# Fitting a nanobody to a PilZ domain-containing protein

A serine on one strand of the target, a PilZ domain-containing protein from Nitrospirota, meets a nanobody's CDR3 loop with both its backbone and its hydroxyl group. We explore the surrounding site mutant by mutant, comparing each with the baseline, the best design so far. All structures and binding effects here are computed estimates that await experimental confirmation.

Target sequence: MVVRKHPRFPVTFSGTLVQPDKLRYPGSLRDLSVKGCRVESIIRPFTGMQLEIHLELPGEATPLTVTKAAVRWTGSAGIGVEFLTVAPPQQERLNRIVQQLSSQAGHA

Starting nanobody: QVQLVESGGGLVQAGGSLRLSCAASGFTGSINASAWYRQAPGKQRELVAAIFSDGSTGYADFVKGRFTISRGNAKNTVYLQMNSLSVEDTAVYYCATFIRLGRPYSKFYWGQGTQVTVSS

Predicted structure:
């Protein structure tokens, strides 16, 4: 059972899913929170598979890196991913973008 | 506006062949990857084959060498050559394309599907 403690915000950011064997697959994030994302991609990962994720952010040239993430589900809605390891500088970037998304949704 | 136009589906006898086509248009970005998926009644949509911008390909285990994904010369069309078809291949086949829309945005697009029916 997954309990969502952090709000998710709709996005269409480009991402790259990096499998343990170094294969890289493009992904399109469909929502984002500080703890995870939903992504659409060509790959069919297994639940529990660990991935590295590179996320392109608005106004930033360098992609955000999530060093380790776990696949929690797969289905017709895409791939549900939980972030496991985010280095402190990357965590700050993630927090900022999610805060920006939260502020935009609150002003709607 | 992005359009994916699929063709080549239909009714075929077991052991026969079909060639599916999917033409993408209406975008200003670039295609990073294209794929064919299928969905049989009562089953989840599953990947059949994928081709990436670097030309590499991948196939589901059930393909067993019977299908080949390829791109046309202009790279805006993707094909699925399906040989040695069996009743288990009966499904709606969907074209899917991952398109970069300009940094940092991208989107995964789906065609409307084309029916493939294999009779015994």
């Amino acid at each position: 059972m997954v309990v969502r403690k952090h709000p998710r915000f709709p996005v269409t950011f480009s991402g790259t899913l990096v499998q343990p064997d170094k294969l890289r697959y493009p992904g399109s994030l469909r929502d984002l929170s500080v703890k995870g994302c939903r992504v659409e991609s060509i790959i069919r990962p297994f639940t529990g598979m660990q991935l590295e994720i590179h996320l392109e952010l608005p106004g930033e040239a360098t992609p955000l890196t999530v060093t380790k993430a776990a696949v929690r589900w797969t289905g017709s809605a895409g791939i549900g991913v939980e972030f496991l390891t985010v280095a402190p500088p990357q965590q700050e970037r993630l927090n900022r973008i999610v805060q920006q998304l939260s502020s935009q949704a609150g002003h709607a | 506006q992005v359009q994916l136009v699929e063709s080549g589906g239909g009714l075929v006898q077991a052991g026969g062949s079909l060639r599916l086509s999917c033409a993408a248009s209406g975008f200003t970005g670039s295609i990073n990857a294209s794929a064919w998926y299928r969905q049989a009644p009562g089953k989840q949509r599953e990947l059949v084959a994928a081709i990436f911008s670097d030309g590499s390909t991948g196939y589901a285990d059930f393909v067993k060498g019977r299908f080949t994904i390829s791109r046309g010369n202009a790279k805006n069309t993707v094909y699925l050559q399906m040989n040695s078809l069996s009743v288990e291949d009966t499904a709606v086949y969907y074209c899917a394309t991952f398109i970069r829309l300009g940094r940092p945005y991208s989107k995964f697009y789906w065609g409307q599907g084309t029916q493939v029916t294999v009779s015994s």

Numbering is sequential along each chain, with no antibody scheme.

## CDR3 beside the target's Ser14

The nanobody's Ser106 hydrogen-bonds with the target's Thr12, Ser14 and Ser28. Is predicted binding worse or better with S106Y? Far worse. The mutant has no reliable pose, probably because a ring cannot fit where the backbones run so close.

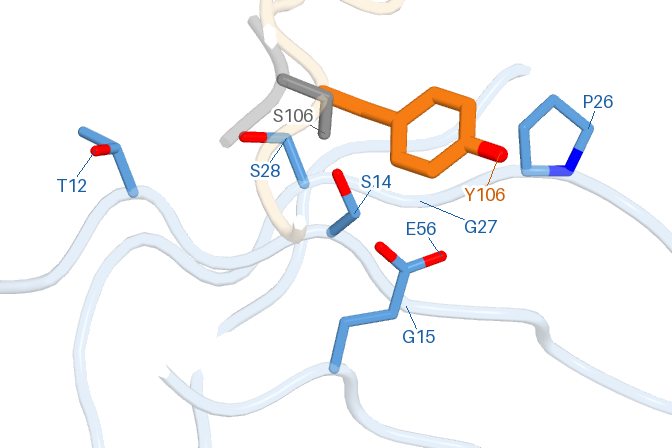
S106Y laid onto the baseline pose, with the old side chain gray, the new one orange, and target residues including Thr12, Ser14 and Ser28 blue. These views use one predicted model apiece and draw its polar contacts as dashes; only those that persist from model to model count as bonds in the text.

The nanobody's Pro104 rests against the target's Glu56, Leu57 and Pro58, and its Tyr105 against the target's Phe13. Both backbones hydrogen-bond to the target's Ser14. Is P104W+Y105Q predicted to be beneficial, detrimental or neutral? Strongly detrimental. No convincing complex forms. Tryptophan may be too bulky, though the mutations cannot be judged separately.

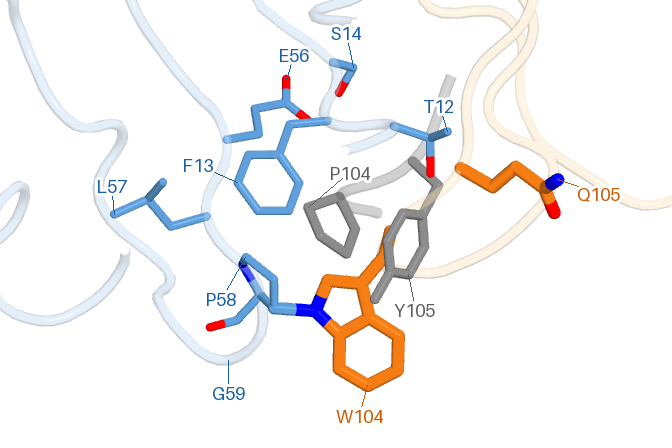
P104W+Y105Q beside the target's Phe13, Ser14, Glu56 and Pro58.

What does S34T+S106N do to binding, replacing a serine that grazes the target's Ile42 and the serine beside its Ser14? It greatly weakens predicted binding. The pose is uncertain. Asparagine can hydrogen-bond but may need too much room, and either mutation could contribute.

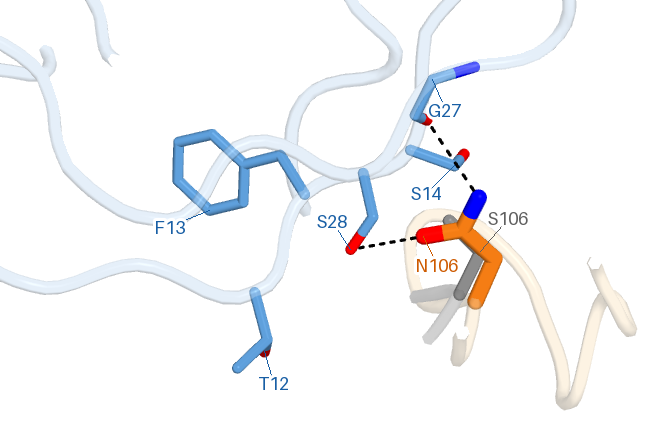
S106N near the target's Thr12, Ser14 and Ser28.

Y105G removes the ring lying against the target's Phe13. Is it a gain-of-affinity mutation? No, predicted affinity falls sharply. No clear pose remains, possibly because glycine leaves this part of the loop too flexible.

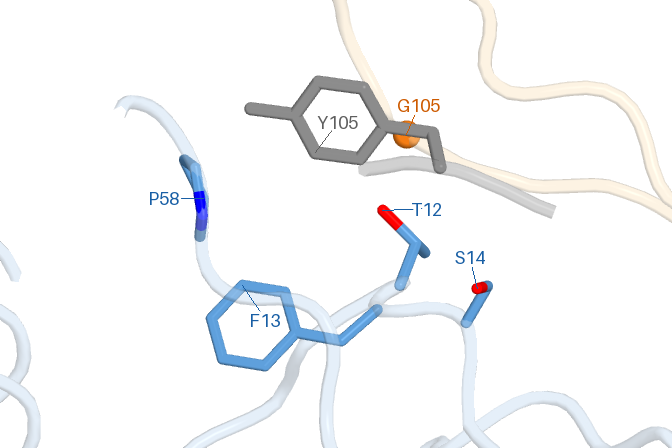
Y105G beside the target's Thr12, Phe13 and Ser14.

Is binding worse or better with R100N+P104I, which replaces both the arginine salt-bridged to the target's Glu56 and the proline against its Pro58? Far worse, in the prediction. With no dependable pose, lost charge pairing and crowding by isoleucine are both plausible causes. The starting design remains the baseline.

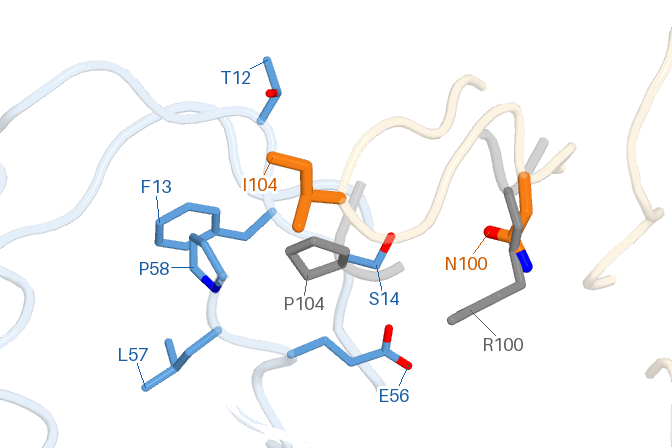
R100N+P104I near the target's Ser14, Glu56 and Pro58.

## Around the target's Pro26 and Ile42

The nanobody's Asn32 leans on the target's Pro26, while its Gly58 has no consistent partner. Is N32L+G58K beneficial, detrimental or neutral? It is computed to be beneficial, and both mutations enter the baseline. The new Leu32 only brushes the target's Pro26, while the new Lys58 lies against the target's Tyr25. Elsewhere, the target's Ser14 gains a hydrogen bond from the nanobody's Arg100 and loses one with its Tyr105, and the nanobody's Lys107 nears the target's like-charged Arg30. Lysine's long chain may add useful packing, but neither mutation is tested alone.

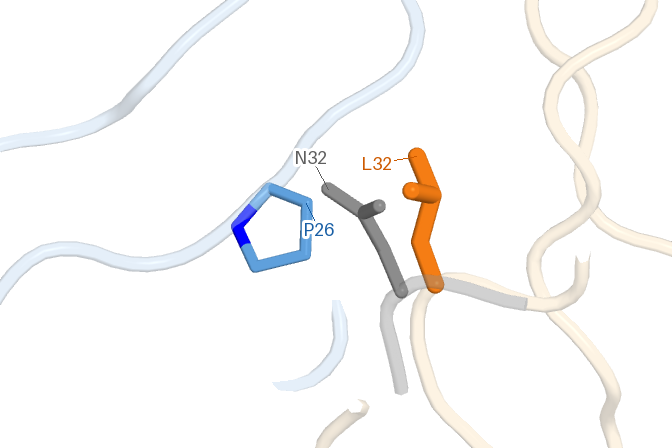
N32L beside the target's Pro26.

The nanobody's Ser34 only just reaches the target's Ile42. What does S34T alone do? It weakens predicted binding. Threonine makes no lasting target contact, and the neighbouring Ala35 loses its hold on the target's Ile42, suggesting that the added methyl disturbs local packing.

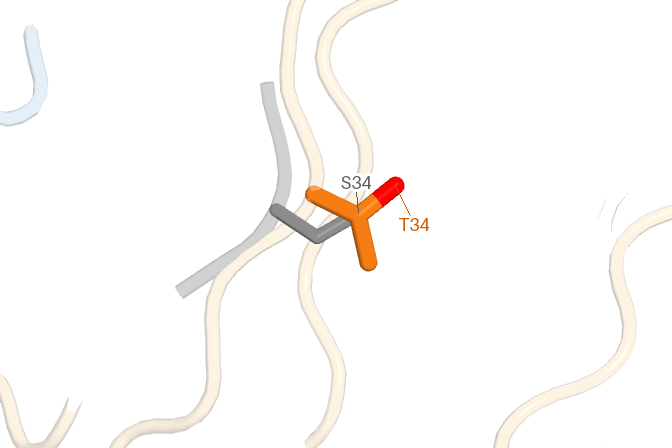
S34T, with no target residue near enough to draw.

S34M+A35L changes that same serine and the alanine resting on the target's Ile42. Does the pair gain affinity? No, computed affinity drops steeply. The mutant cannot be placed reliably, perhaps because larger side chains hold the surfaces apart.

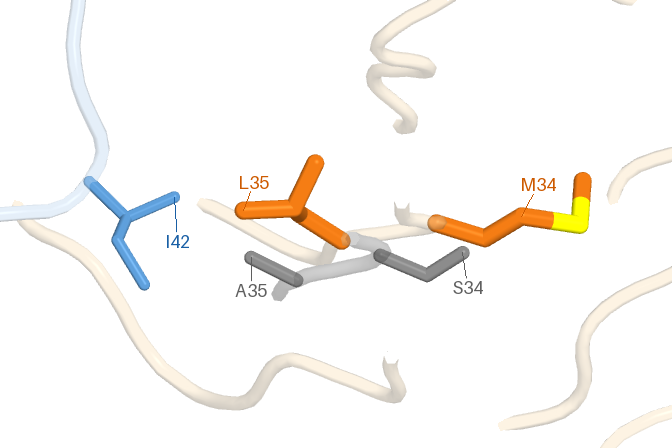
S34M+A35L beside the target's Ile42.

## CDR3 across the target's strands

The nanobody's Phe98 covers the target's Pro26, Gly27 and Ser28. Is predicted binding worse or better with F98H? Better, and the mutation is kept. Histidine covers the same residues, the nanobody's Trp110 gains a hydrogen bond to the target's Glu40, and its Lys107 moves away from the target's Arg30, though its Arg100 lets go of the target's Ser14. A smaller ring may sit more comfortably on this backbone-rich patch.

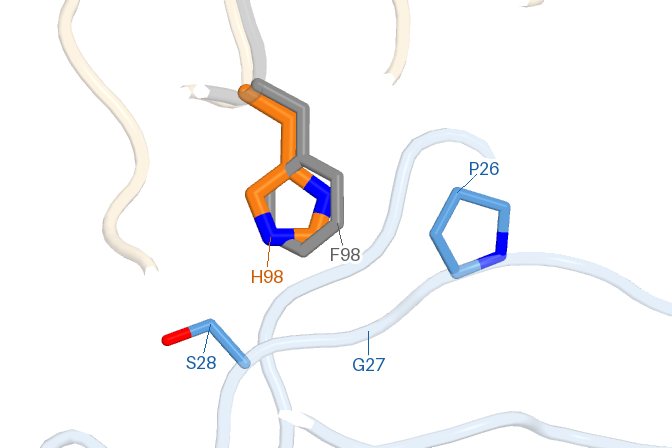
F98H against the target's Pro26, Gly27 and Ser28.

The nanobody's Tyr105 now touches the target's Thr12 and Phe13, and its Phe108 lies against the target's Glu40, Ser41 and Ile42. Is Y105E+F108N beneficial, detrimental or neutral? The prediction is severely detrimental. No trustworthy pose emerges. Exchanging both rings for polar groups may sacrifice too much nonpolar contact.

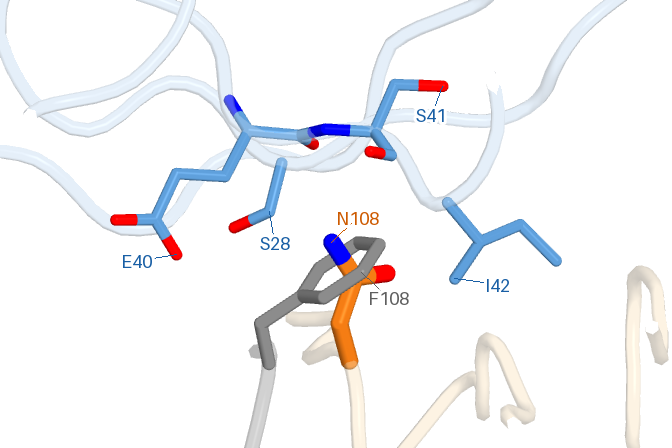
F108N near the target's Glu40, Ser41 and Ile42.

What does H98Y+F108V do, enlarging the ring over the target's Gly27 and shortening the side chain against its Ile42? It weakens modelled binding greatly. The pose is unresolved, so tyrosine could be too long, valine too short, or both.

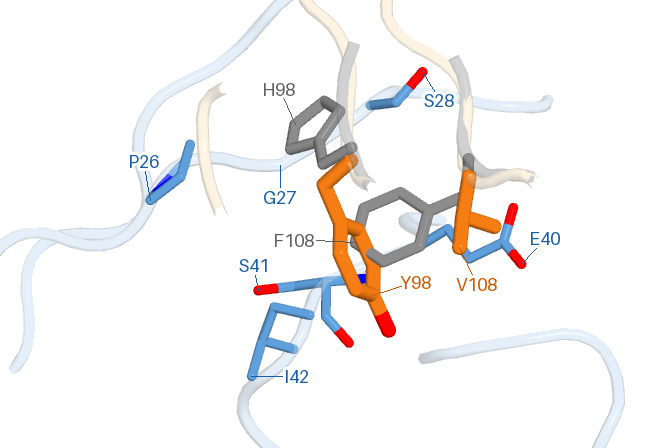
H98Y+F108V laid onto the baseline pose, near the target's Pro26, Gly27, Glu40 and Ile42.

The nanobody's Arg100 still pairs with the target's Glu56. Does R100Y raise affinity? No, predicted affinity is much lower. The mutant finds no convincing position, plausibly because neutral tyrosine cannot replace the salt bridge.

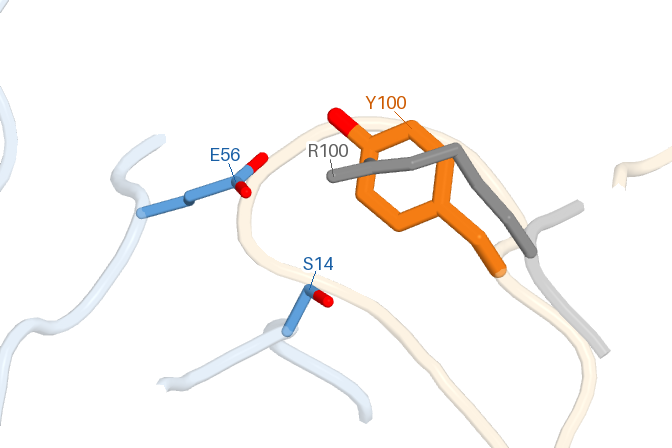
R100Y laid onto the baseline pose, beside the target's Ser14 and Glu56.

S106T adds just a methyl to the serine bonded to the target's Thr12, Ser14 and Ser28. Is predicted binding worse or better? Far worse. Threonine keeps the backbone bonds but trades a hydrogen bond to the target's Ser14 for one to its Ser28. The nanobody's Leu47 and Phe52 lose the target's Ile42, while contacts form with the adjacent Ile43. Even slight bulk here seems to shift the wider interface.

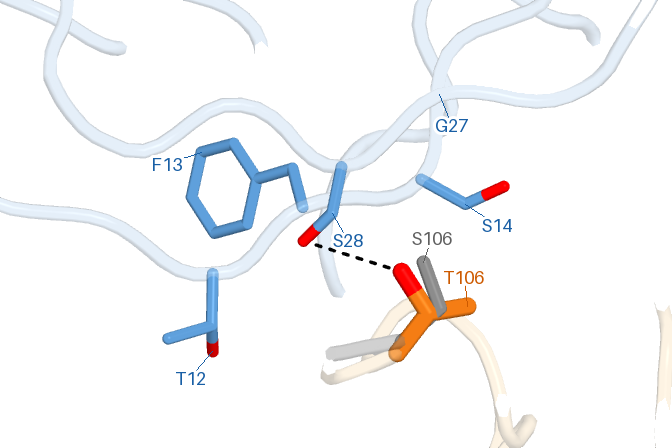
S106T among the target's Thr12, Ser14 and Ser28.

Is Y105T, which removes the ring against the target's Thr12 and Phe13, beneficial, detrimental or neutral? About neutral in the prediction, so the baseline keeps tyrosine. Threonine only skims the target, but the nanobody's Pro104 and Lys107 pick up the target's Phe13 and Thr12, respectively. Given the glycine result, this position may need a side chain more for loop shape than for packing.

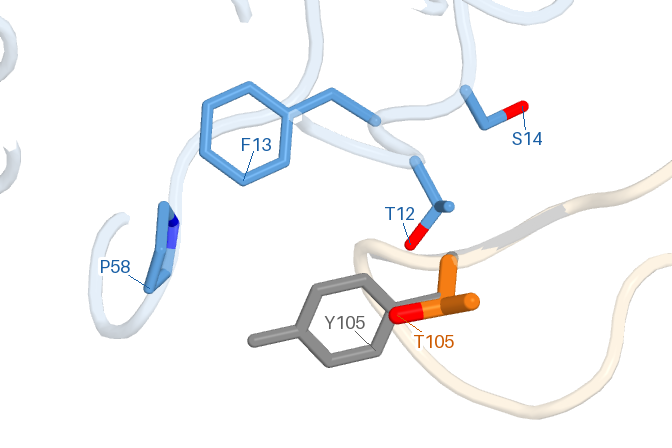
Y105T beside the target's Thr12, Phe13 and Ser14.

What does F108L do, replacing only the ring against the target's Glu40, Ser41 and Ile42? It strengthens predicted binding and joins the baseline. Leucine keeps those partners, and the nanobody's Phe52 and Lys58 reach the target's Ile43, although its Leu47 and Trp110 lose contacts. Leucine may simply fit better. Similar shifts accompany S106T, so the contacts alone do not explain the gain.

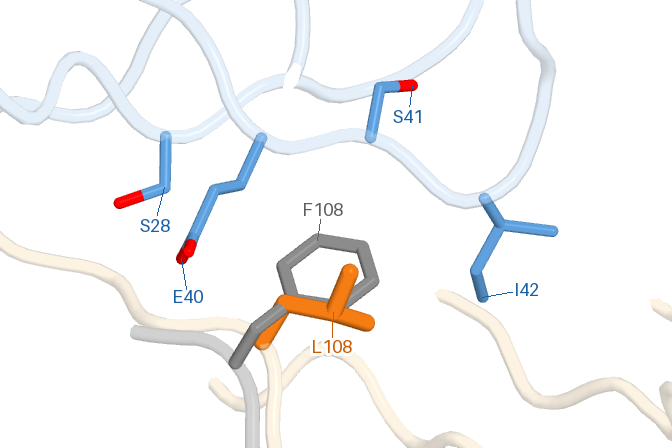
F108L against the target's Glu40, Ser41 and Ile42.

H98L+P104G replaces the histidine over the target's Pro26 to Ser28 and the proline against its Glu56 to Pro58. Is there a gain in affinity? No, predicted affinity is about unchanged, and the baseline stands. Leucine loses the target's Ser28. Glycine gives up proline's packing but keeps the backbone bond to the target's Ser14, while the nanobody's Tyr105 reaches the target's Pro58. Backbone pairing may matter more here than the proline ring.

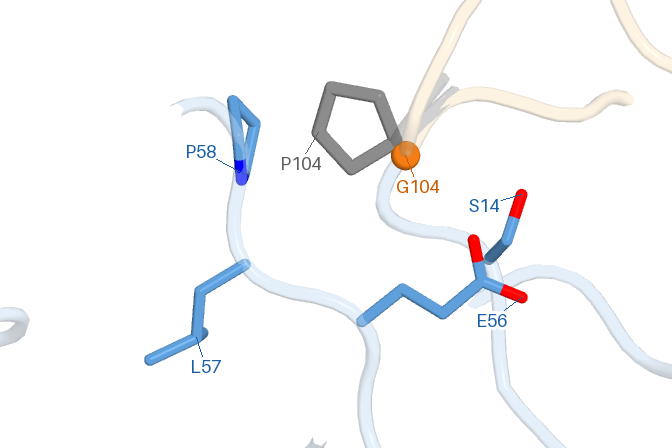
P104G near the target's Ser14, Glu56, Leu57 and Pro58.

## CDR1 facing the target's Pro26 and Ile42

The nanobody's Ala33 lightly touches the target's Pro26 and Ile42. Is predicted binding worse or better with A33T? Far worse. No reliable pose shows why, but a branched side chain may crowd the interface or distort CDR1.

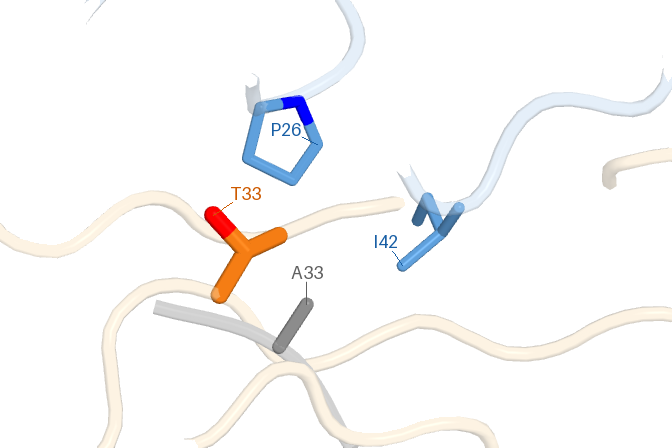
A33T near the target's Pro26 and Ile42.

## The whole interface

The best design carries N32L+G58K+F98H+F108L. It is predicted to bind far better than the start, with a confidently modelled interface.

Final nanobody: QVQLVESGGGLVQAGGSLRLSCAASGFTGSILASAWYRQAPGKQRELVAAIFSDGSTKYADFVKGRFTISRGNAKNTVYLQMNSLSVEDTAVYYCATHIRLGRPYSKLYWGQGTQVTVSS

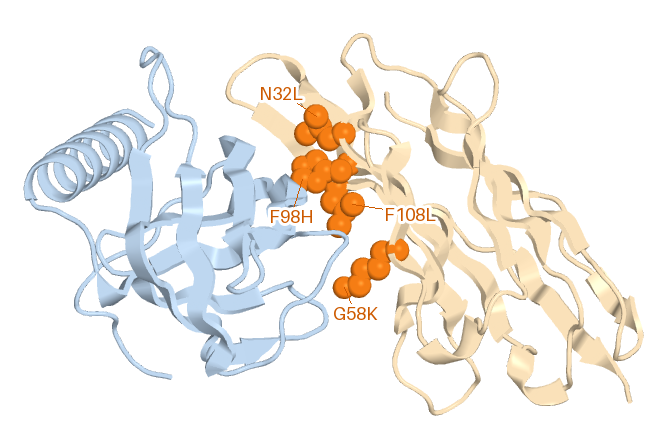
The final complex, with the target pale blue, the nanobody pale orange, and side chains that differ from the start as orange spheres.

The predictions favor a CDR3 whose backbone pairs with the target's Thr12 and Ser14, with serine at nanobody position 106 and arginines at 100 and 103 facing the target's Glu56. They prefer histidine to phenylalanine at 98, over the target's Pro26 to Ser28, and leucine to phenylalanine at 108, beside its Glu40 to Ile42. The nanobody's Ala35 and Tyr37 hold the target's Ile42, while its Phe52 and the jointly favored Leu32 and Lys58 pack nearby.

In the nanobody, threonine is tolerated at 105, as is glycine at 104 alongside leucine at 98. The predictions argue against enlarging positions 33, 34 or 106, placing glycine at 105, or replacing Arg100. Bulk at 35 or 104 and short or polar side chains at 108 also look unfavorable, though that evidence comes only from paired mutations.